# Tuning a nanobody against a Burkholderiales single-stranded DNA-binding protein

An arginine on a loop is the landmark of this site on the single-stranded DNA-binding protein from Burkholderiales. Beside it run strands bearing both greasy and charged side chains. No binding measurements enter here: every structure and outcome is a prediction.

Target: MIDGLVAGRLYGEAERRTDRAGKAYSLAKVRASTAEGEVLFVNVIAFDDDLCASLHRLRDGDSVALSGSLNPRVWTDKQGNARPALDMVAHRLISMPISDAEQ

Starting nanobody: QVQLQESGGGLVEAGGSLRLSCLGSGLPFSLYSMGWFRQAPGKEREFVASIFLDGSSTNYADSVKGRFTISRDNAKNTVYLQMSSLKPEDTAVYYCAGEYFDDPDVWGQGTQVTVSS

This is the structural model for those sequences.
């Protein structure tokens, strides 16, 4: 199991879903950058009701940091190139002083 | 990249019981919500049962409630369908399926269940 923290910006808005077993959950995408400035998307799924509610208060472009379990993924872009991404089962939203610390 | 393989199908008399198994291979099975579907000849595939990735929630089609039980053992990468009080109308090919984030569902090849009267 790989656990970690991802800090980035919400890409689009979180979506509410219900799986076939009746569990409510949310999907979100976080746009993050590597130390070299490359963009990487994190596909986020959240099952905790309070975390889901917090995600749904965010808007596109808002700063966000999430902790959870990570799995690597490869996806194919529109040009046919393999690209890395991460899948996260989020457990906690970490405080966001970057966007809310202002001023 | 979960690959699914069903087993346990066969011929059984009405009123009997069968247990189906679905073995998943590939990572990460414990993050998949799993389900069973069935398709009788000449009919559309229909939902039978589903179970959440940690086993905490289940759902059943009305036609099987009280007779079928879905369960999973994530340490063995396996989901089960315990079928009891079987009826001829339960005759179908049973498919195991998995959901992961927004991905298209992953499906097994199916196992035949035939219930004789």
């Amino acid at each position: 199991m790989i656990d970690g923290l991802v800090a980035g910006r919400l890409y689009g808005e979180a979506e509410r879903r219900t799986d076939r077993a009746g569990k409510a959950y949310s999907l979100a995408k976080v746009r993050a950058s590597t130390a070299e400035g490359e963009v990487l998307f994190v596909n986020v799924i959240a099952f905790d009701d309070d975390l889901c509610a917090s995600l749904h208060r965010l808007r596109d472009g808002d700063s966000v940091a999430l902790s959870g379990s990570l799995n690597p993924r490869v996806w194919t872009d529109k040009q046919g190139n393999a690209r890395p991404a991460l899948d996260m089962v989020a457990h906690r939203l970490i405080s966001m002083p970057i966007s809310d610390a202002e001023q | 990249q979960v690959q699914l393989q069903e087993s346990g199908g066969g011929l059984v008399e009405a009123g009997g019981s069968l247990r189906l198994s679905c073995l998943g291979s590939g990572l990460p099975f414990s993050l998949y919500s799993m389900g069973w579907f069935r398709q009788a000849p000449g009919k559309e595939r229909e939902f039978v049962a589903s179970i959440f990735l940690d086993g905490s929630s289940t759902n059943y089609a009305d036609s099987v409630k009280g007779r079928f039980t879905i369960s999973r053992d994530n340490a063995k990468n396996t989901v089960y369908l315990q079928m009891s009080s079987l009826k001829p109308e339960d005759t179908a090919v049973y498919y195991c399926a998995g959901e992961y984030f927004d991905d298209p569902d992953v499906w097994g090849q199916g196992t035949q269940v035939t219930v004789s009267s």

Numbering is sequential along each chain, with no antibody scheme. Residues belong to the nanobody unless marked as the target's.

Initially, F37, F47, S50, E99 and D105 surround that arginine, target R20. CDR2 meets the same loop, while CDR3 reaches across the strands, where D103 pairs with target R73.

## Round 1: S33E+F101N

The predicted effect of S33E+F101N on binding is strongly detrimental, and no reliable pose emerges. S33 in CDR1 hydrogen-bonds to target D19, which would probably repel a glutamate. F101 in CDR3 covers target L27, N43, V44, I45 and D87, a partly greasy patch ill suited to a small amide. Either change could be responsible.

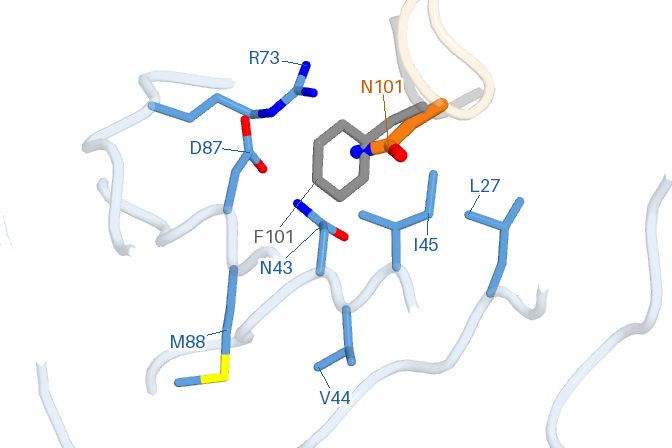
F101N overlaid on the earlier pose near target L27, V44 and I45, with the old side chain gray, the new one orange and target residues blue. Throughout, dashed lines are the polar contacts of just the one model drawn; a bond that most other predictions lack is treated as absent in the text.

## Round 2: S57R

Predicted affinity for S57R falls far below the starting design's, with no dependable pose. S57 in CDR2 hydrogen-bonds to the backbone of target A21. Arginine may be too bulky there, and it brings positive charge toward target K23.

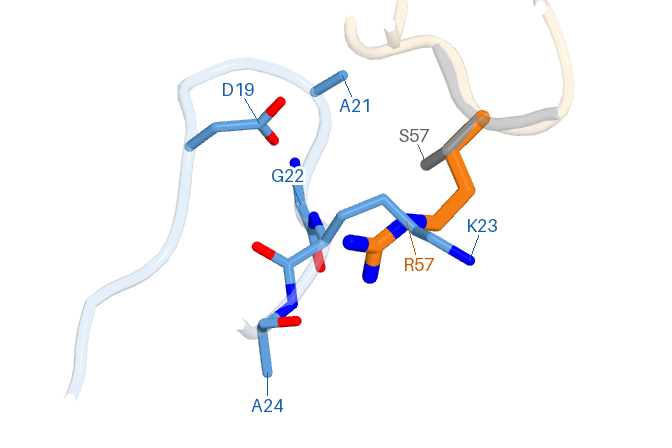
S57R overlaid on the earlier pose beside target A21 and K23.

## Round 3: P28L+S33R

The binder with P28L+S33R is expected to bind more avidly than the starting design. In CDR1, L28 rests against target N71, which proline only grazed. R33 gives up serine's hydrogen bond to target D19 but lies against target Y25 and F47, aromatic rings that suit arginine's flat tip. Meanwhile, S50 and the nanobody's F47 leave target R20. Both changes carry forward, their contributions unresolved.

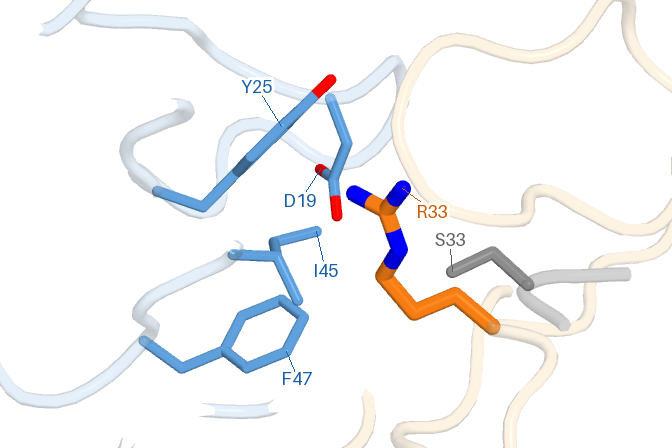
S33R with target D19, Y25 and F47.

## Round 4: R33S+D105Y

With R33S+D105Y, the binder is predicted to bind less avidly than the best design so far. S33 regains target D19 but loses the aromatic contacts. In CDR3, tyrosine only brushes target R20, where D105 made a salt bridge. Both losses plausibly matter.

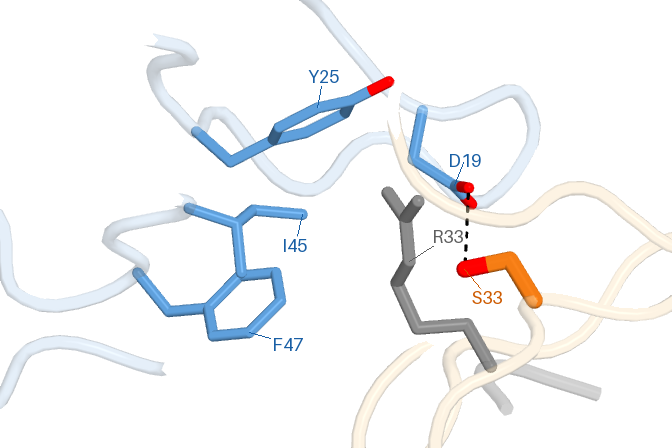
R33S with target D19, Y25 and F47.

## Round 5: R33Y+F52S

For R33Y+F52S, computed affinity drops sharply, and the binder's placement is uncertain. R33 and CDR2's F52 both lean on target F47. Serine likely leaves that ring less covered, and tyrosine may not fit arginine's space.

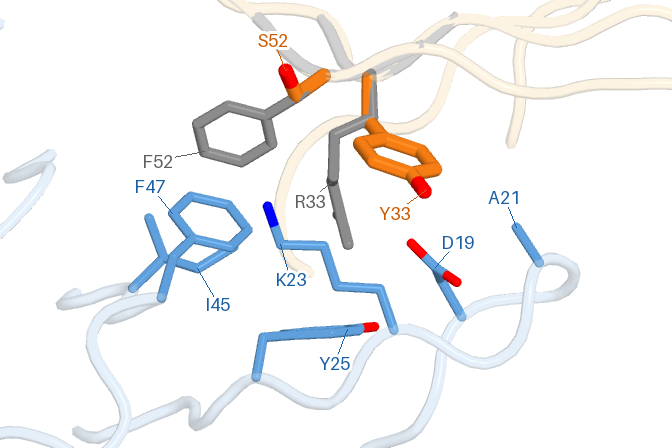
R33Y+F52S overlaid on the earlier pose near target Y25 and F47.

## Round 6: Y100E+D105T

I'd call Y100E+D105T a clear loser for predicted binding, with no trustworthy pose. Y100 in CDR3 lies against target D87 and hydrogen-bonds to it, so glutamate would put acid beside acid. Threonine also cannot keep D105's salt bridge to target R20.

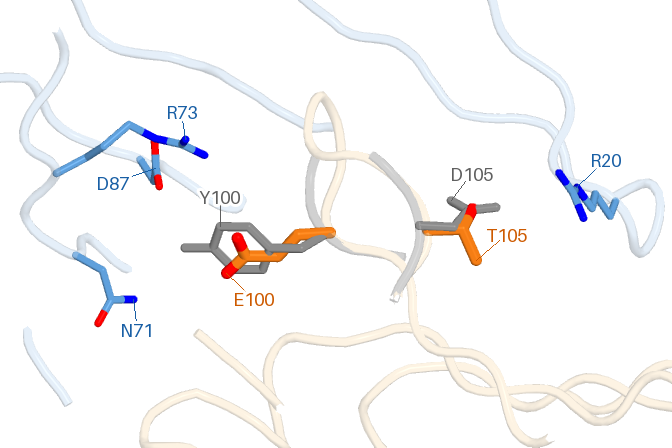
Y100E+D105T overlaid on the earlier pose near target R20 and D87.

## Round 7: S50G+Y100R

The modelled effect of S50G+Y100R is very unfavorable, leaving the pose unresolved. S50 in CDR2 now only skims target A21, so I suspect Y100R more. Arginine could pair with target D87 in principle, but it lacks tyrosine's ring and sits near target R73.

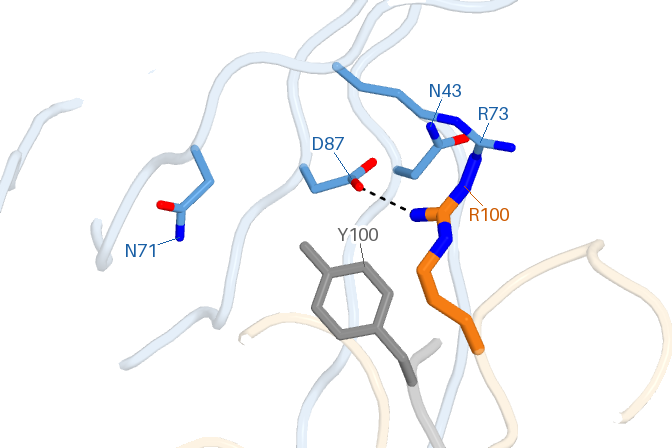
Y100R among target N71, R73 and D87.

## Round 8: F101L+D102L

F101L+D102L brings a steep predicted decline from the best design so far, without a convincing pose. F101 spans target N43 to I45 and D87 to V89, while D102 touches target L27. Leucines look reasonable on this surface, so shape may matter more than greasiness.

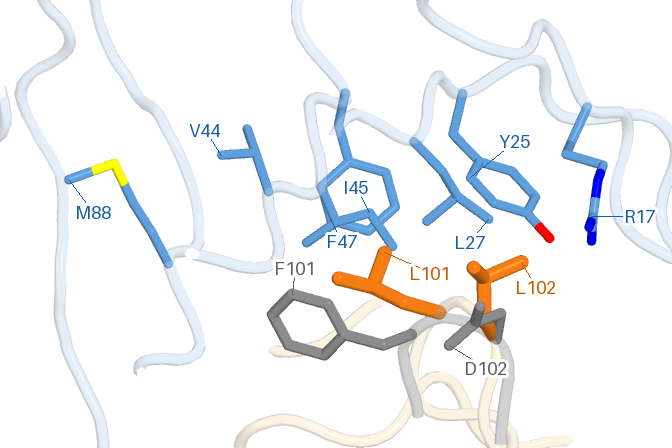
F101L+D102L overlaid on the earlier pose near target L27, I45 and M88.

## Round 9: L28P+S50G

The binder with L28P+S50G should, by prediction, bind more avidly than the best design so far. The restored proline keeps contact with target N71, and G50 has no lasting partner. Elsewhere, R33 gains a salt bridge to target D19, and CDR2's L53 reaches target V89. Perhaps trimming serine lets the loops settle, though neither change is isolated. Both are kept.

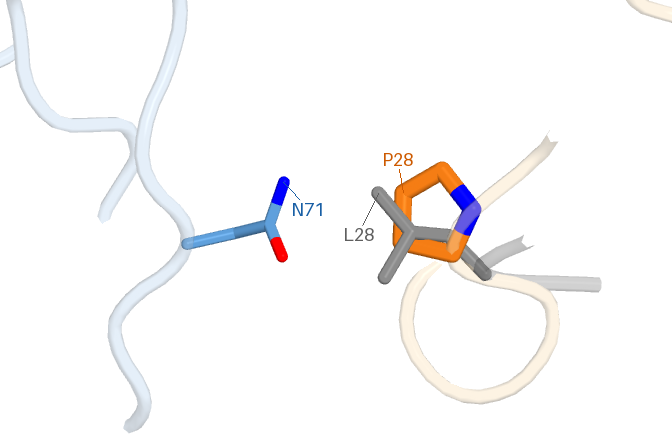
L28P beside target N71.

## Round 10: R33E+Y100F

With R33E+Y100F, the binder may well bind far less avidly, and modelling yields no credible pose. Glutamate would turn the salt bridge with target D19 into repulsion. Phenylalanine keeps the ring at 100 but loses the hydroxyl available to target D87.

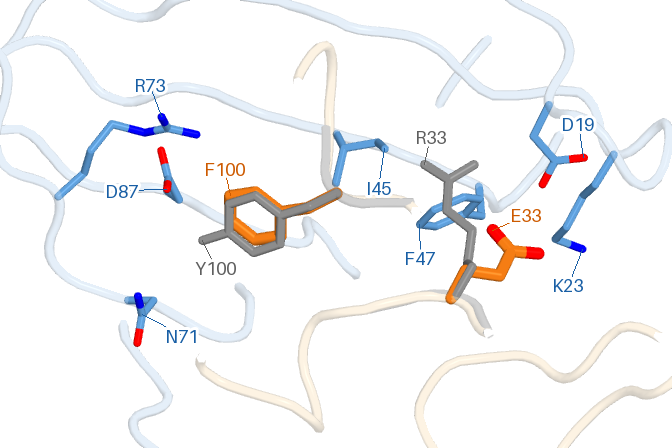
R33E+Y100F overlaid on the earlier pose near target D19 and D87.

## Round 11: N59I+F101L

For N59I+F101L, predicted affinity is far below the best design so far, with no settled pose. Isoleucine's side chain cannot replace the hydrogen bond from CDR2's N59 to the backbone of target A21. F101L recurs from round 8, suggesting that the strand patch needs the broader ring.

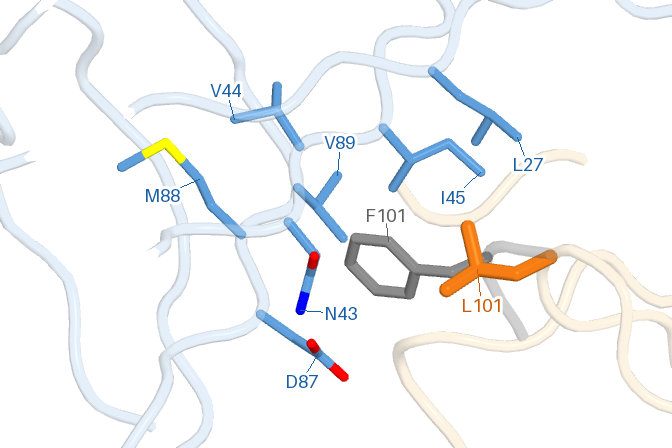
F101L against target V44, I45, M88 and V89.

## Round 12: L31F

I'd call L31F a big winner for predicted binding. L31 in CDR1 touches target N71, whereas phenylalanine spreads across target M1, S69, L70, N71 and V89. Y100 also gains a hydrogen bond to target N71. This single change earns the credit, probably by covering surface that leucine leaves open, and it carries forward.

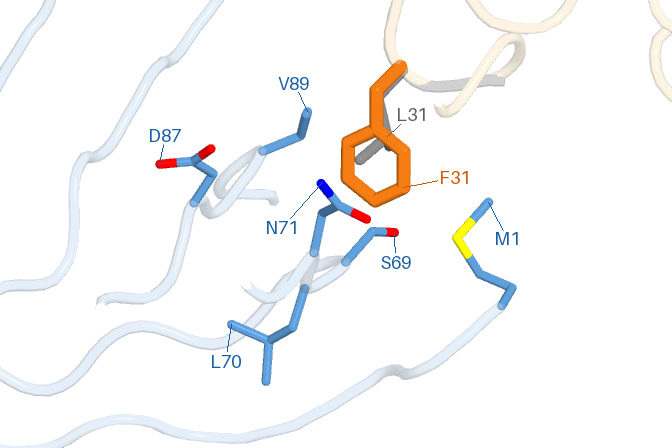
L31F with target M1, S69, L70, N71 and V89.

## Round 13: F31L+D105E

The computed effect of F31L+D105E is strongly detrimental. Leucine only grazes target N71 and V89, and R33 loses its salt bridge to target D19. E105 still pairs with target R20, so undoing round 12 is the likelier cause.

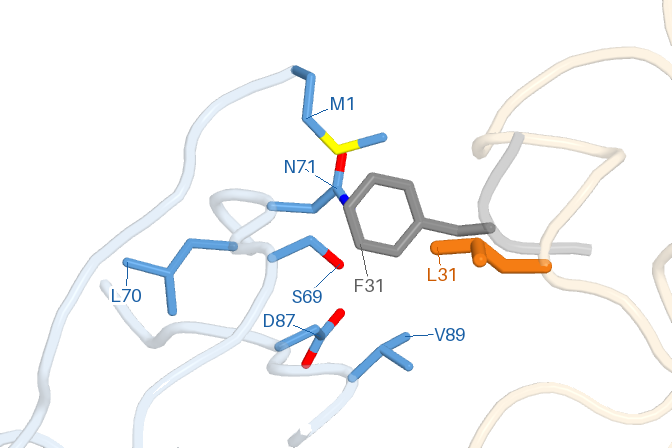
F31L with target M1, N71 and V89.

## Round 14: P28R+F31G

P28R+F31G shows a large decline in predicted affinity and no reliable pose. Glycine removes the whole F31 ring from its patch, which could be explanation enough. The effect of replacing proline with arginine beside target N71 cannot be separated out.

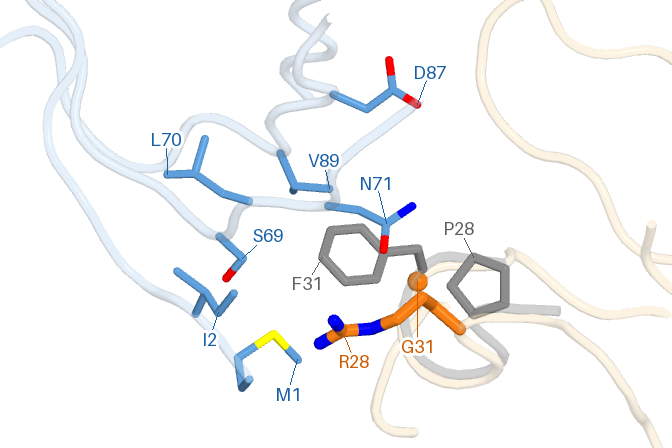
P28R+F31G overlaid on the earlier pose near target M1, N71 and V89.

## Round 15: R33L+D105Q

The binder with R33L+D105Q is expected to bind much less avidly than the best design so far, and its pose is uncertain. Both replacements are neutral, ruling out the salt bridges to target D19 and R20. That loop appears to reward complementary charges.

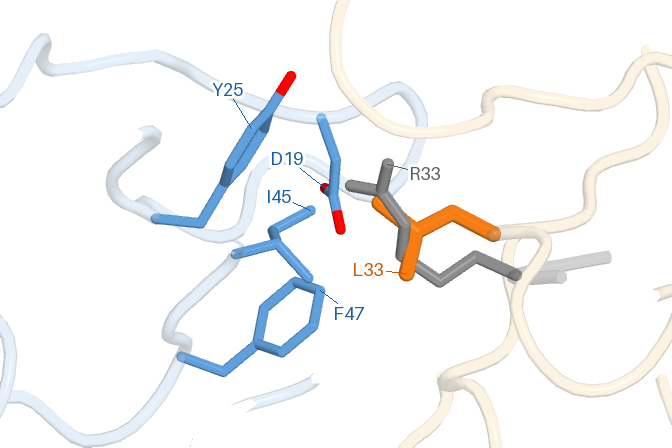
R33L near target D19, Y25 and F47.

## Round 16: L53M+D102W

With L53M+D102W, modelled binding is far weaker. M53 keeps target V89 and adds target F47. W102 trades target L27 for target N43, V44, I45 and D87, which is F101's territory. Meanwhile F31, R33 and F37 lose target M1, F47 and R20 respectively. I infer that the added bulk unsettles the existing fit.

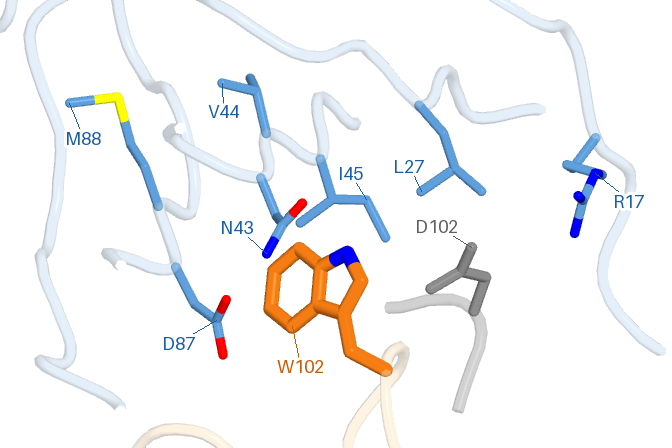
D102W with target L27, N43, V44, I45 and D87.

## Round 17: R33L+Y100W

For R33L+Y100W, predicted affinity decreases sharply, with no dependable pose. Leucine again forfeits the charge pairing with target D19. The larger tryptophan probably cannot reproduce Y100's hydrogen bonds to target N71 and D87.

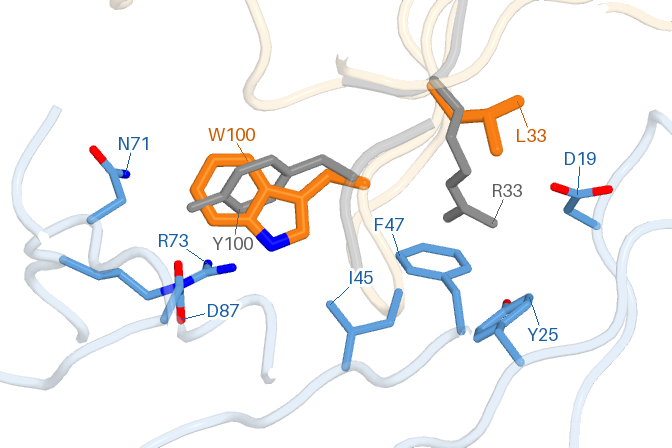
R33L+Y100W overlaid on the earlier pose near target D19, N71 and D87.

## The best design

The round 12 design, carrying L31F+S33R+S50G, is best overall. It has a confidently modelled interface and is predicted to bind far better than the start.

Final sequence: QVQLQESGGGLVEAGGSLRLSCLGSGLPFSFYRMGWFRQAPGKEREFVAGIFLDGSSTNYADSVKGRFTISRDNAKNTVYLQMSSLKPEDTAVYYCAGEYFDDPDVWGQGTQVTVSS

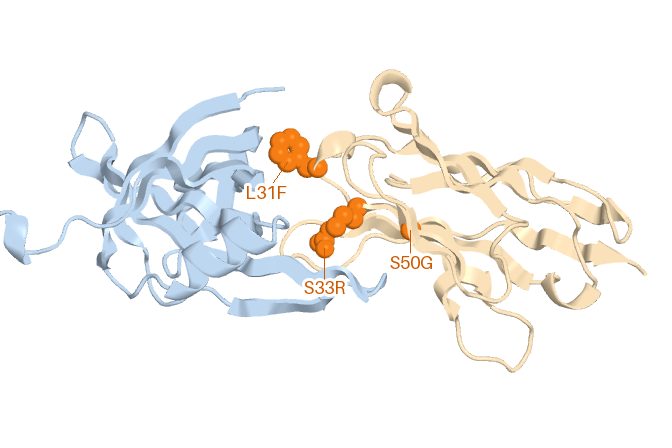
The whole final complex, target pale blue and nanobody pale orange, with side chains that differ from the start as orange spheres.

## What this target wants

The predictions favor aromatic rings on the strands: F31 over the patch around target L70 and V89, F101 across target I45 and M88, and Y100 hydrogen-bonding to target N71 and D87. F31 has the cleanest evidence, since changes at 100 and 101 always came paired with others.

At the loop, they favor complementary charges, with R33 facing target D19 and D105 facing target R20. The best design also retains D103 against target R73, F52 against target F47 and N59 at the backbone of target A21, with small residues at 50 and 57.

The predictions argue against shrinking those rings, placing acids opposite target D19 or D87, and adding arginine at 57. Extra bulk at 102 also looks risky, even when it makes new contacts.